Designing a nanobody against a DUF952 domain-containing protein

The site on this DUF952 domain-containing protein poses a problem of mixed chemistry. Oily side chains lie beside charged groups and exposed backbone, so a binder must displace water without leaving polar atoms unpaired. Every structure and every effect on binding described here is computed, not measured.

The target sequence: MVFPTVSGEDAGRWAPTGLGDGTHAHSVPKRVFKLAIQEEVTAFNKSGKIESSLDATDGFIHLSDNVSARVVAKLFFTKATDLRLIELDAQKFEGPIQWIIGKMGDAQPDRKVLDRAKTTIHFLRSDGCVHVYGGVSTKWIVREEAVPLGADGVHIFPEWLDAM

The starting nanobody: QVQLVETGGGLVQAGGSLRLSCATSGFLAYVTSRGWYRQAPGKERELVASIRVNGKTEYADSVKGRFTISRDNAKNTISLEMNSLKPDDTAVYYCNIRQGVYDTIDNWGQGTQVTVSS

The two are predicted to dock like this:
């Protein structure tokens, strides 16, 4: 499965999986997700940036594909009563964009690799983890919804997440 | 979940060296730190060394200059190089991975014995 990714400036386009590369077909998610508590969402809207305290400490933005978002909520947000799900359009992140398909345990891209693009998206495909270097603007939010904690202690995700 | 397996423990004379290794696998999302802890008989488990995802390290005062933590991402391993070992370093050494910020999960290995003879 292939998701062509194109990022362009007036003079041209750069894409690791687009027409310029041509050597590999890779499946990448067009939509990526941030889980956050309400306080964090409020801070994102004030700053214009999708960046939590953990993201700032780690030097990249922690995002999820549609499958891993539920796992992240179950493991790391189990008590949250104010959980929010933010859907982002990864194709609109500030270009040039490069995608790096990786796996569990891969190192962060080094500075030389990061310097090749404005935005680097490191997709750890087996885990559904999406690590973004170069920042993520709130301008690219598609929608943002509550993920309420059910009476049984299981978060209730919007049905459209399953359809993706 | 996360699985951690320690190797490299053993008996060594004071002044000697050992290298501990921890193989890691499983769902490694939202890892905030990787580290080594130790517990001597009758004592509480204490931090020995940790390394964050951004490469920053922390060491217990008692091991600074003698121990080095490192990470090999290609092999999913965490290592502890222990030099100039002292009898007081005798303990069971545990590998740890901490995940999450809002809710945190500490994952522990089964431990490996290090014994330093005088």
């Amino acid at each position: 499965m292939v998701f062509p990714t194109v990022s362009g400036e007036d003079a041209g386009r750069w894409a690791p999986t687009g027409l310029g590369d041509g050597t590999h077909a890779h499946s990448v998610p067009k939509r990526v997700f941030k889980l956050a508590i309400q306080e964090e969402v409020t801070a994102f809207n004030k700053s214009g940036k999708i960046e939590s305290s953990l993201d700032a400490t780690d030097g990249f933005i922690h995002l999820s594909d549609n499958v891993s978002a539920r796992v992240v909520a179950k493991l790391f947000f189990t008590k949250a009563t104010d959980l929010r799900l933010i859907e982002l359009d990864a194709q609109k992140f500030e270009g040039p964009i490069q995608w790096i398909i990786g796996k569990m345990g891969d190192a962060q891209p080094d500075r030389k690799v990061l310097d090749r693009a404005k935005t680097t998206i490191h997709f750890l495909r087996s885990d559904g983890c999406v690590h973004v270097y170069g920042g993520v603007s709130t301008k690219w939010i598609v929608r943002e919804e509550a993920v309420p904690l059910g009476a049984d202690g299981v978060h209730i995700f919007p049905e459209w997440l399953d359809a993706m | 979940q996360v699985q951690l397996v320690e190797t490299g423990g053993g008996l060594v004379q004071a002044g000697g060296s050992l290298r501990l290794s921890c193989a890691t696998s499983g769902f490694l999302a939202y890892v905030t730190s990787r580290g080594w802890y130790r517990q001597a008989p009758g004592k509480e488990r204490e931090l020995v060394a940790s390394i964050r995802v951004n490469g920053k390290t922390e060491y217990a005062d008692s091991v600074k200059g003698r121990f080095t933590i490192s990470r090999d991402n290609a092999k999913n391993t965490i290592s502890l190089e222990m030099n100039s070992l002292k009898p007081d370093d005798t303990a069971v050494y545990y590998c740890n991975i901490r995940q999450g910020v809002y809710d945190t999960i500490d994952n522990w290995g089964q431990g490996t014995q290090v014994t330093v003879s005088s």

Residues are numbered sequentially along each chain, not by an antibody scheme. Each variant is built on and compared with the parent sequence, meaning the best design so far.

1. In the binder's CDR1 loop, Ala29 grazes target Phe76 and Cys129, while Tyr30 rests against target Leu54, His62, Val72 and Phe76. Does the A29V, Y30S variant gain or lose affinity? It is predicted to lose a great deal, and no reliable binding pose emerges. Removing the ring probably leaves a hollow, although the bulkier valine could also contribute.

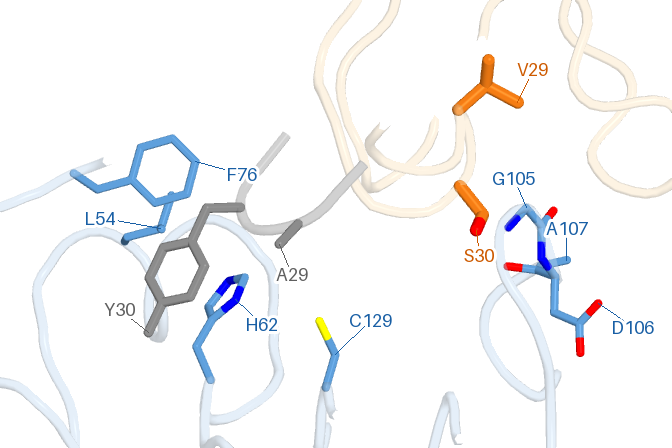
Y30S and A29V laid onto the parent's pose near target Leu54, His62, Phe76 and Cys129, with old side chains gray, new ones orange and target residues blue. The close-ups each come from a single predicted structure, whose polar contacts are dashed; the discussion ignores those that don't recur across predictions.

2. Binder Asp103, in CDR3, lies against target Phe76 and Phe77 and hydrogen-bonds to the Phe76 backbone, Thr78 and Lys79. Does D103Q leave the target bound more firmly? No, about as firmly in the prediction, so the parent sequence stays. Glutamine keeps the bonds to Phe76 and Thr78, suggesting that the negative charge is dispensable.

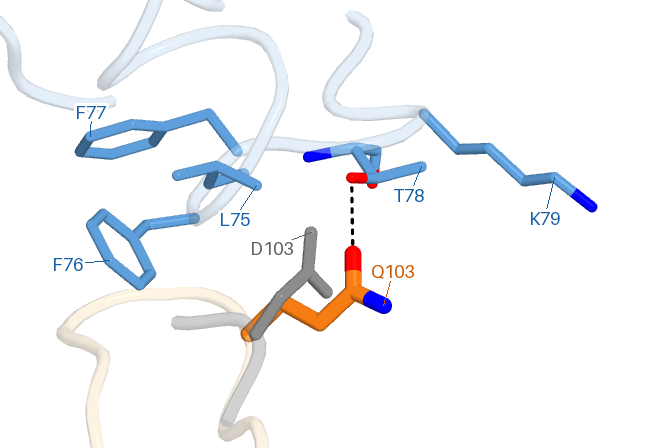
D103Q beside target Phe76, Phe77, Thr78 and Lys79.

3. Binder Val53, in CDR2, touches target Phe60, and binder Val101, in CDR3, touches target Leu54. What happens when V53I and V101G are introduced? Predicted affinity falls. Isoleucine adds contact with target Asp58, but glycine hardly reaches Leu54. Lost packing and a looser CDR3 are plausible causes, though the two swaps cannot be separated.

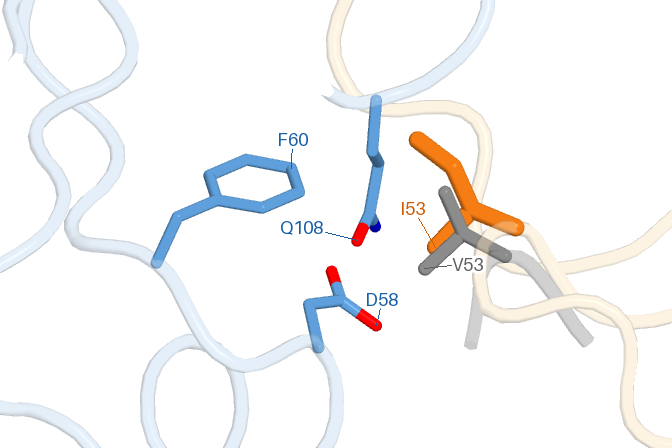
V53I near target Asp58, Phe60 and Gln108.

4. Binder Gln99, in CDR3, leans on target Phe76. What is the effect of Q99I? Computed affinity decreases sharply, with no dependable pose. An oily residue might seem to suit a phenylalanine neighbor, but isoleucine branches close to the backbone and lacks an amide, and either feature might disturb the loop.

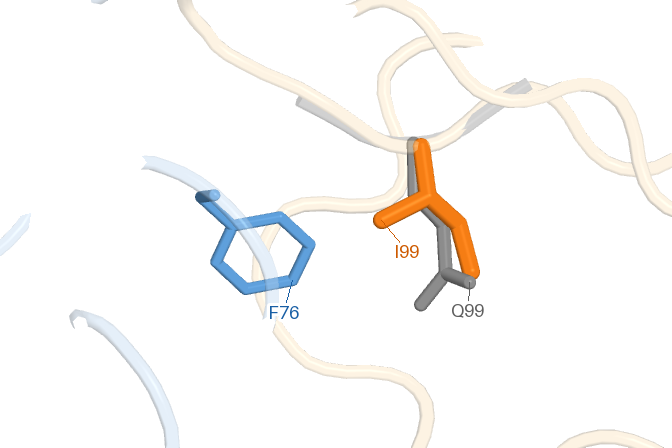
Q99I beside target Phe76.

5. Binder Thr32, in CDR1, and Val101 both touch Leu54 on a target helix. Is binding increased, decreased or unchanged by T32H with V101P? Predicted binding is increased, and this variant becomes the parent sequence. Histidine keeps the Leu54 contact, while proline settles against target Phe76 and Phe77. Binder Phe27 gains target Val72 and Phe76, although binder Asn54 loses its bond to target Thr57 and binder Ile105 leaves target Leu75. Proline may stiffen CDR3 in a useful shape, but the gain belongs to the pair.

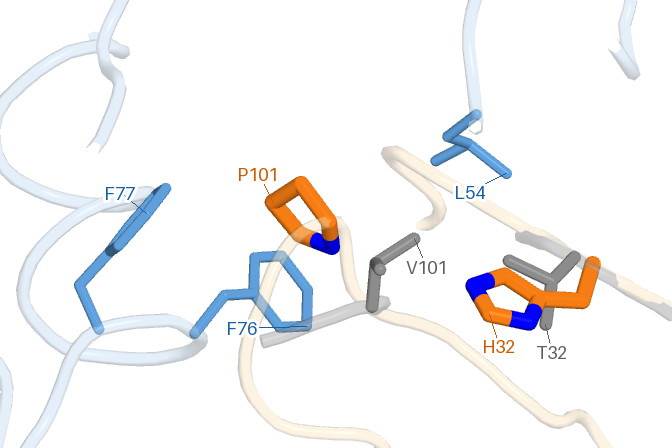
V101P and T32H with target Leu54, Phe76 and Phe77.

6. Binder Asp103 now hydrogen-bonds along the target loop from Phe76 to Thr78. How does the D103W variant compare with the parent sequence? It outperforms it in modelled affinity and is carried forward. Tryptophan gives up those bonds to cover target Ile37, Phe77 and Ala80, while binder Tyr102 shifts from Ala80 to target Glu39 and Glu40. Burying more nonpolar surface probably repays the lost bonds.

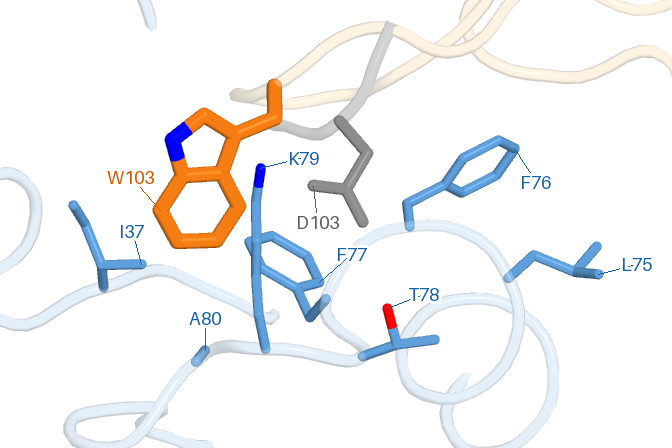
D103W among target Ile37, Phe76, Phe77, Thr78 and Ala80.

7. Binder Leu28, in CDR1, meets target Met104, binder His32 meets target Leu54, and binder Pro101 meets target Phe76 and Phe77. Does the L28T, H32S, P101G variant gain or lose affinity? It loses heavily in the prediction and cannot be placed with confidence. Every swap shrinks a contacting side chain, so the damage may be shared.

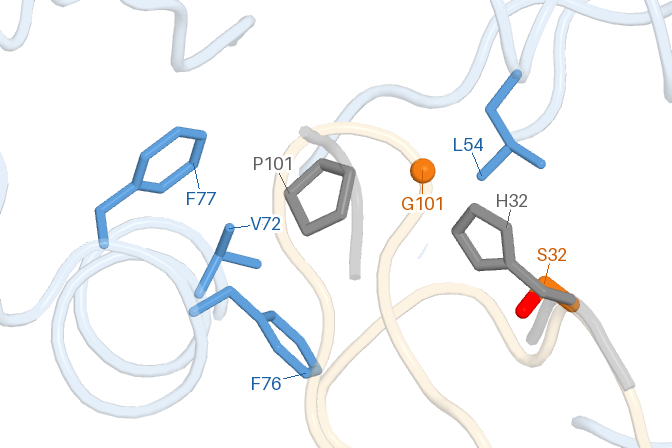
P101G and H32S laid onto the parent's pose near target Leu54, Phe76 and Phe77.

8. In CDR3, binder Gln99 and Ile105 press on target Phe76, while binder Gly100 brushes that ring and target Leu54. Do Q99L, G100D and I105V leave the target bound more firmly? No, far less firmly by computation, with no trustworthy pose. Aspartate may force a charge into oily surroundings, though replacing Gln99 has already proved costly by itself.

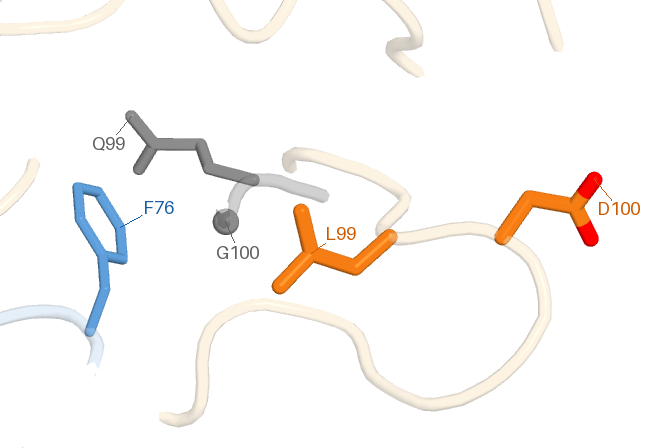
G100D and Q99L laid onto the parent's pose beside target Phe76.

9. Binder Pro101 sits against the rings of target Phe76 and Phe77. What happens when P101G is introduced alone? Predicted affinity falls steeply, and no convincing complex forms. Glycine removes both the ring's packing surface and its restraint on the backbone, and either loss could explain the result.

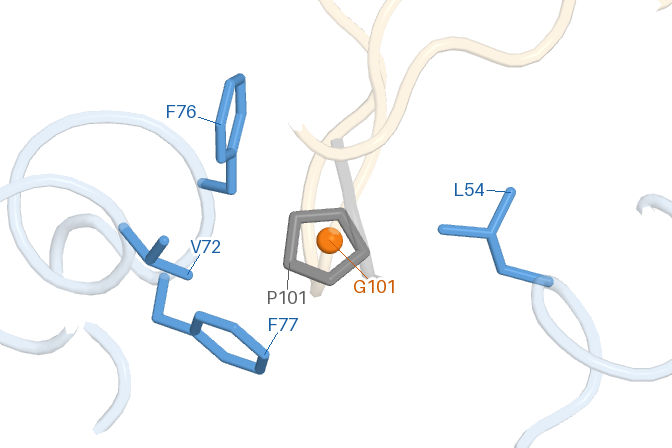
P101G near target Leu54, Val72, Phe76 and Phe77.

10. Binder Ala29 skims target Phe76, Met104 and Cys129, and binder Tyr30 nestles among target Leu54, His62, Val72 and Phe76. What is the effect of A29L with Y30F? Modelled affinity decreases greatly, leaving the pose uncertain. Leucine may be too large for its space, or the tyrosine hydroxyl may matter in a way that the parent's contacts do not reveal.

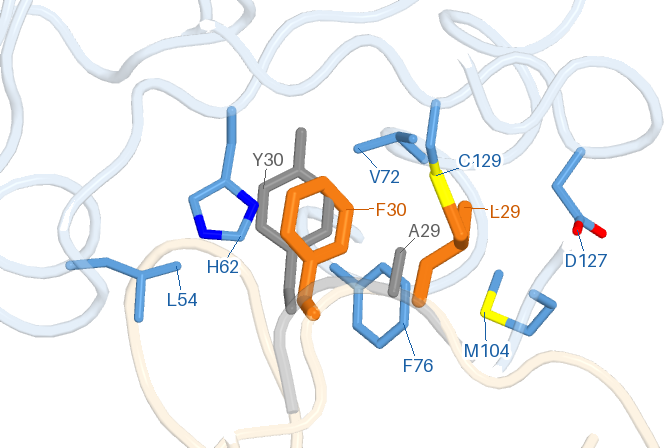
Y30F and A29L among target Leu54, His62, Phe76, Met104 and Cys129.

11. Binder Tyr30 occupies that same niche, while binder Pro101 covers target Phe76 and Phe77, and binder Trp103 covers target Ile37, Phe77 and Ala80. Is binding increased, decreased or unchanged by Y30F, P101G and W103D? Predicted binding is much decreased, with no reliable pose. P101G alone does comparable harm, so this says little about Y30F.

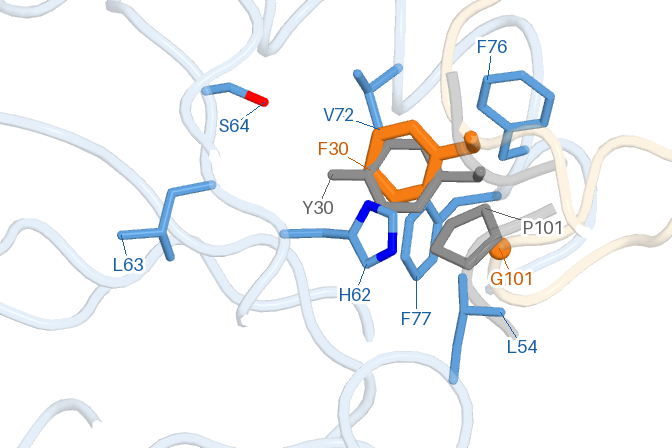
Y30F and P101G with target Leu54, His62, Val72, Phe76 and Phe77.

12. Binder Pro101 spans target Phe76 and Phe77. How does the P101A variant compare with the parent sequence? It falls far short in computed affinity. Alanine keeps only Phe77, binder Phe27 loses target Val72, and binder Tyr102 loses target Glu39 and Glu40. New contacts, including a backbone bond from Tyr102 to Phe76, do not compensate. A methyl group apparently cannot replace proline's shape and rigidity.

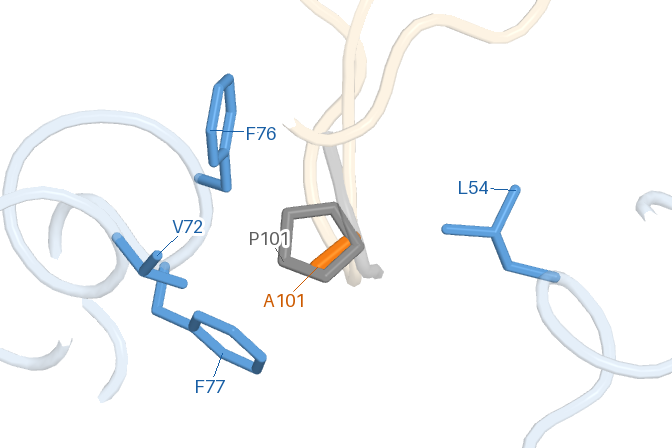
P101A near target Leu54, Val72, Phe76 and Phe77.

13. Binder Phe27, in CDR1, lies in a broad target patch that includes Val71, Val72, Leu75, Phe76, Asp127 and Cys129. Binder Val53 just reaches target Asp58, and binder Pro101 meets target Phe76 and Phe77. Does the F27S, V53R, P101I variant gain or lose affinity? It is expected to lose substantially, and its placement is unresolved. Stripping away the aromatic ring and removing proline are both plausible causes.

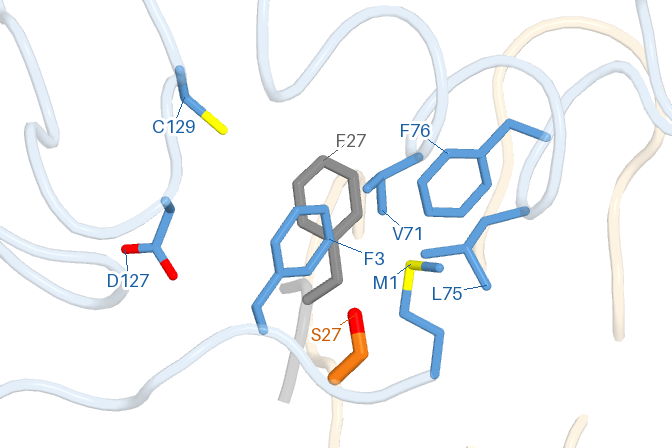
F27S among target Val71, Leu75, Phe76, Asp127 and Cys129.

14. Binder Phe27 and Val53 start from those same contacts, while binder Tyr102, in CDR3, touches target Ile37, Glu40 and Phe77 and hydrogen-bonds to target Glu39. Do F27L, V53N and Y102H leave the target bound more firmly? No, less firmly in the prediction. Asparagine bonds to target Asp58 and histidine to Glu40, but leucine retains only target Val71, Leu75 and Asp127. The reduced packing may outweigh the new polar contacts.

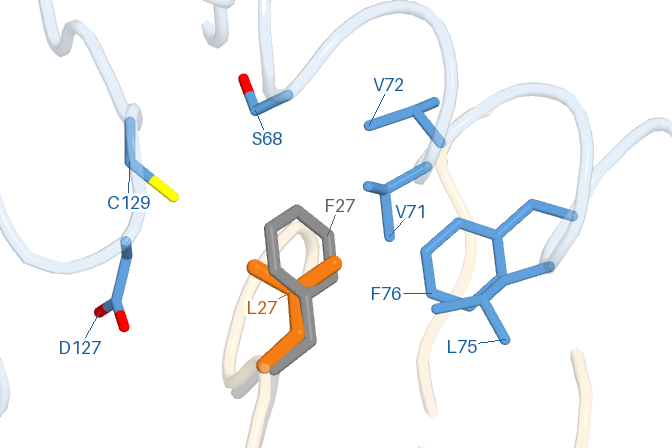
F27L among target Val71, Val72, Leu75, Phe76 and Asp127.

15. Binder Phe27 and Gln99 share target Phe76, while binder Tyr102 covers target Ile37, Glu40 and Phe77. What happens when F27Y, Q99N and Y102G are introduced? Predicted affinity falls a long way, and no credible pose remains. A buried hydroxyl, a shortened amide side chain or a missing ring could each be responsible.

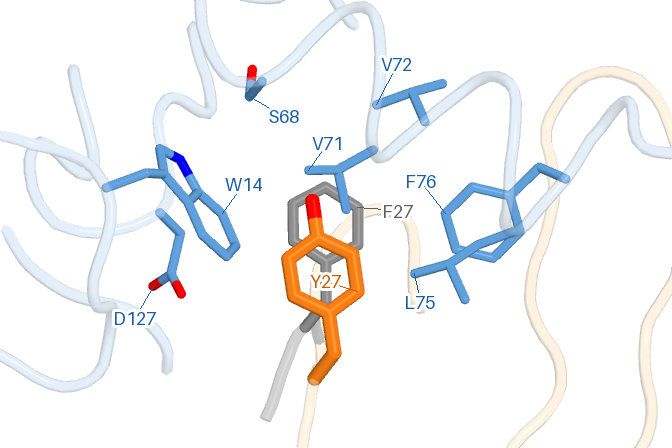
F27Y near target Val71, Val72, Leu75, Phe76 and Asp127.

16. Binder Trp103 lies on target Ile37, Phe77 and Ala80, whereas binder Arg52, in CDR2, and Thr104, in CDR3, have no lasting target contact in the parent sequence. What is the effect of R52T, W103N and T104V? Computed affinity increases, and this variant becomes the parent sequence. Asn103 touches target Phe76 and Phe77, restores the backbone pairing with Phe76 and bonds to the target Thr78 backbone. Binder Asn54 regains target Thr57, while binder Tyr102 leaves target Glu39 and Glu40. The restored bonds may explain the gain, but Thr52 and Val104, though making no steady contact, could help by shaping their loops.

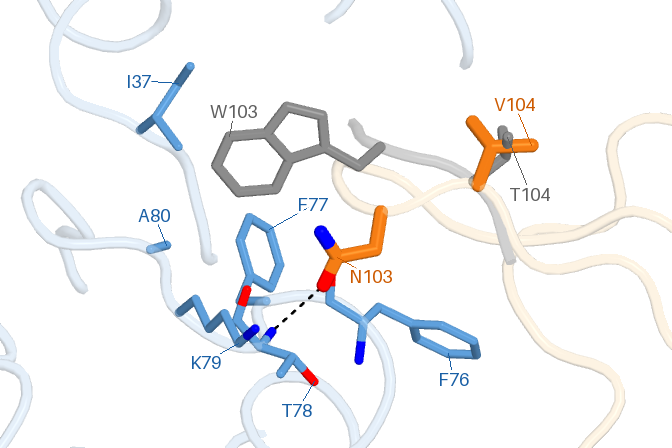
W103N and T104V with target Ile37, Phe76, Phe77, Thr78 and Ala80.

17. Binder Tyr102 now rests on target Ile37, Phe77 and Ala80. Is binding increased, decreased or unchanged by Y102S? Predicted binding is greatly decreased. Serine keeps Phe77 and bonds to target Glu40, but gives up Ile37 and Ala80, and binder Asn103 loses its hold on target Phe76. The ring probably both covers nonpolar surface and positions its neighbor.

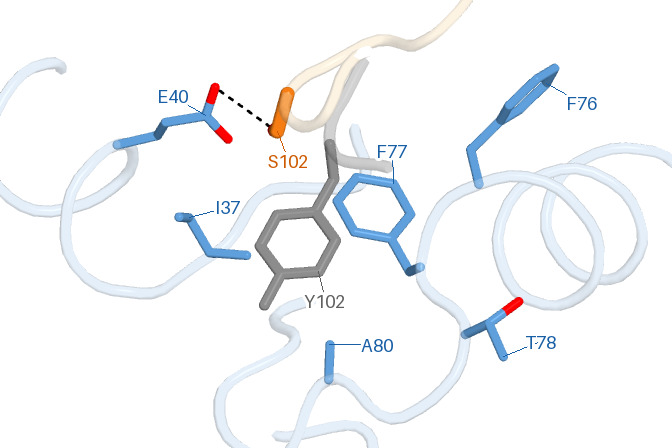
Y102S near target Ile37, Glu40, Phe77 and Ala80.

18. Binder His32 leans on target Leu54. How does the H32S variant compare with the parent sequence? It falls short in modelled affinity. Serine scarcely reaches Leu54 and binder Phe27 loses target Cys129, although binder Asn103 adds a bond to the target Phe77 backbone. Since threonine and histidine both make the Leu54 contact, serine is probably too small.

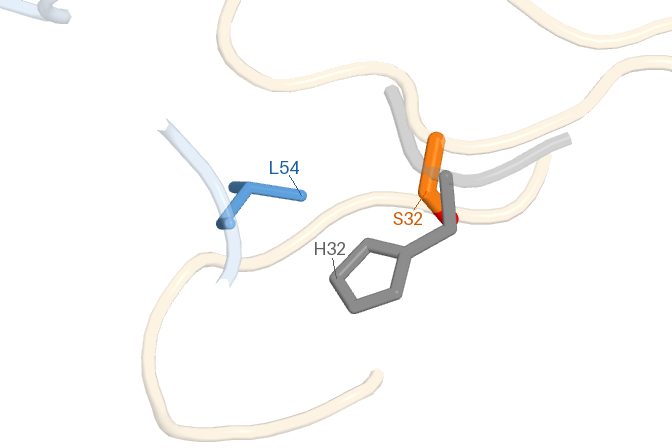
H32S beside target Leu54.

The best design overall is variant 16, which carries T32H, R52T, V101P, D103N and T104V relative to the start. It is predicted to bind far better than the starting nanobody, through a confidently modelled interface.

Its sequence: QVQLVETGGGLVQAGGSLRLSCATSGFLAYVHSRGWYRQAPGKERELVASITVNGKTEYADSVKGRFTISRDNAKNTISLEMNSLKPDDTAVYYCNIRQGPYNVIDNWGQGTQVTVSS

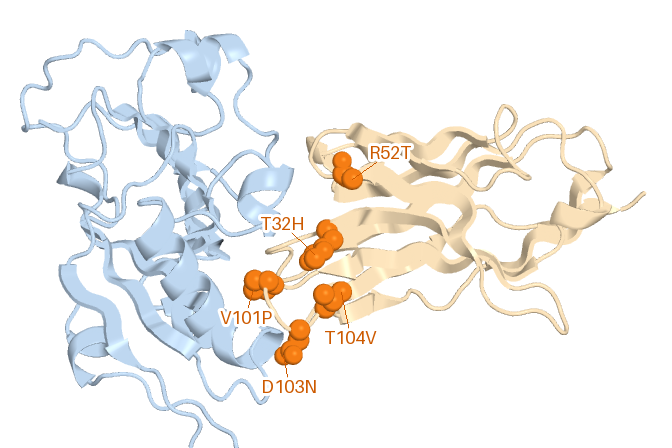
The final complex, with the target pale blue, the binder pale orange and side chains that differ from the start as orange spheres.

The predictions favor a binder that surrounds target Phe76 and Phe77 with closely fitting rings. In CDR3, single swaps support rigid Pro101 against both phenylalanines, aromatic Tyr102 over target Ile37 and Ala80, and Gln99 rather than isoleucine beside Phe76, which binder Ile105 also touches. Binder position 103 is more tolerant and appears to need no charge, accepting either a large aromatic or a polar residue that bonds to the target backbone.

In CDR1, the favored arrangement has Phe27 against the target helix bearing Val71, Val72 and Leu75, Leu28 on target Met104, a small Ala29, and Tyr30 and His32 on target Leu54. Of these, only His32 is tested alone, so the others are less certain. The predictions argue against shrinking these contacting side chains, replacing the proline, or trading a well-seated CDR1 ring or Tyr102 for a small polar residue, even one that gains a hydrogen bond.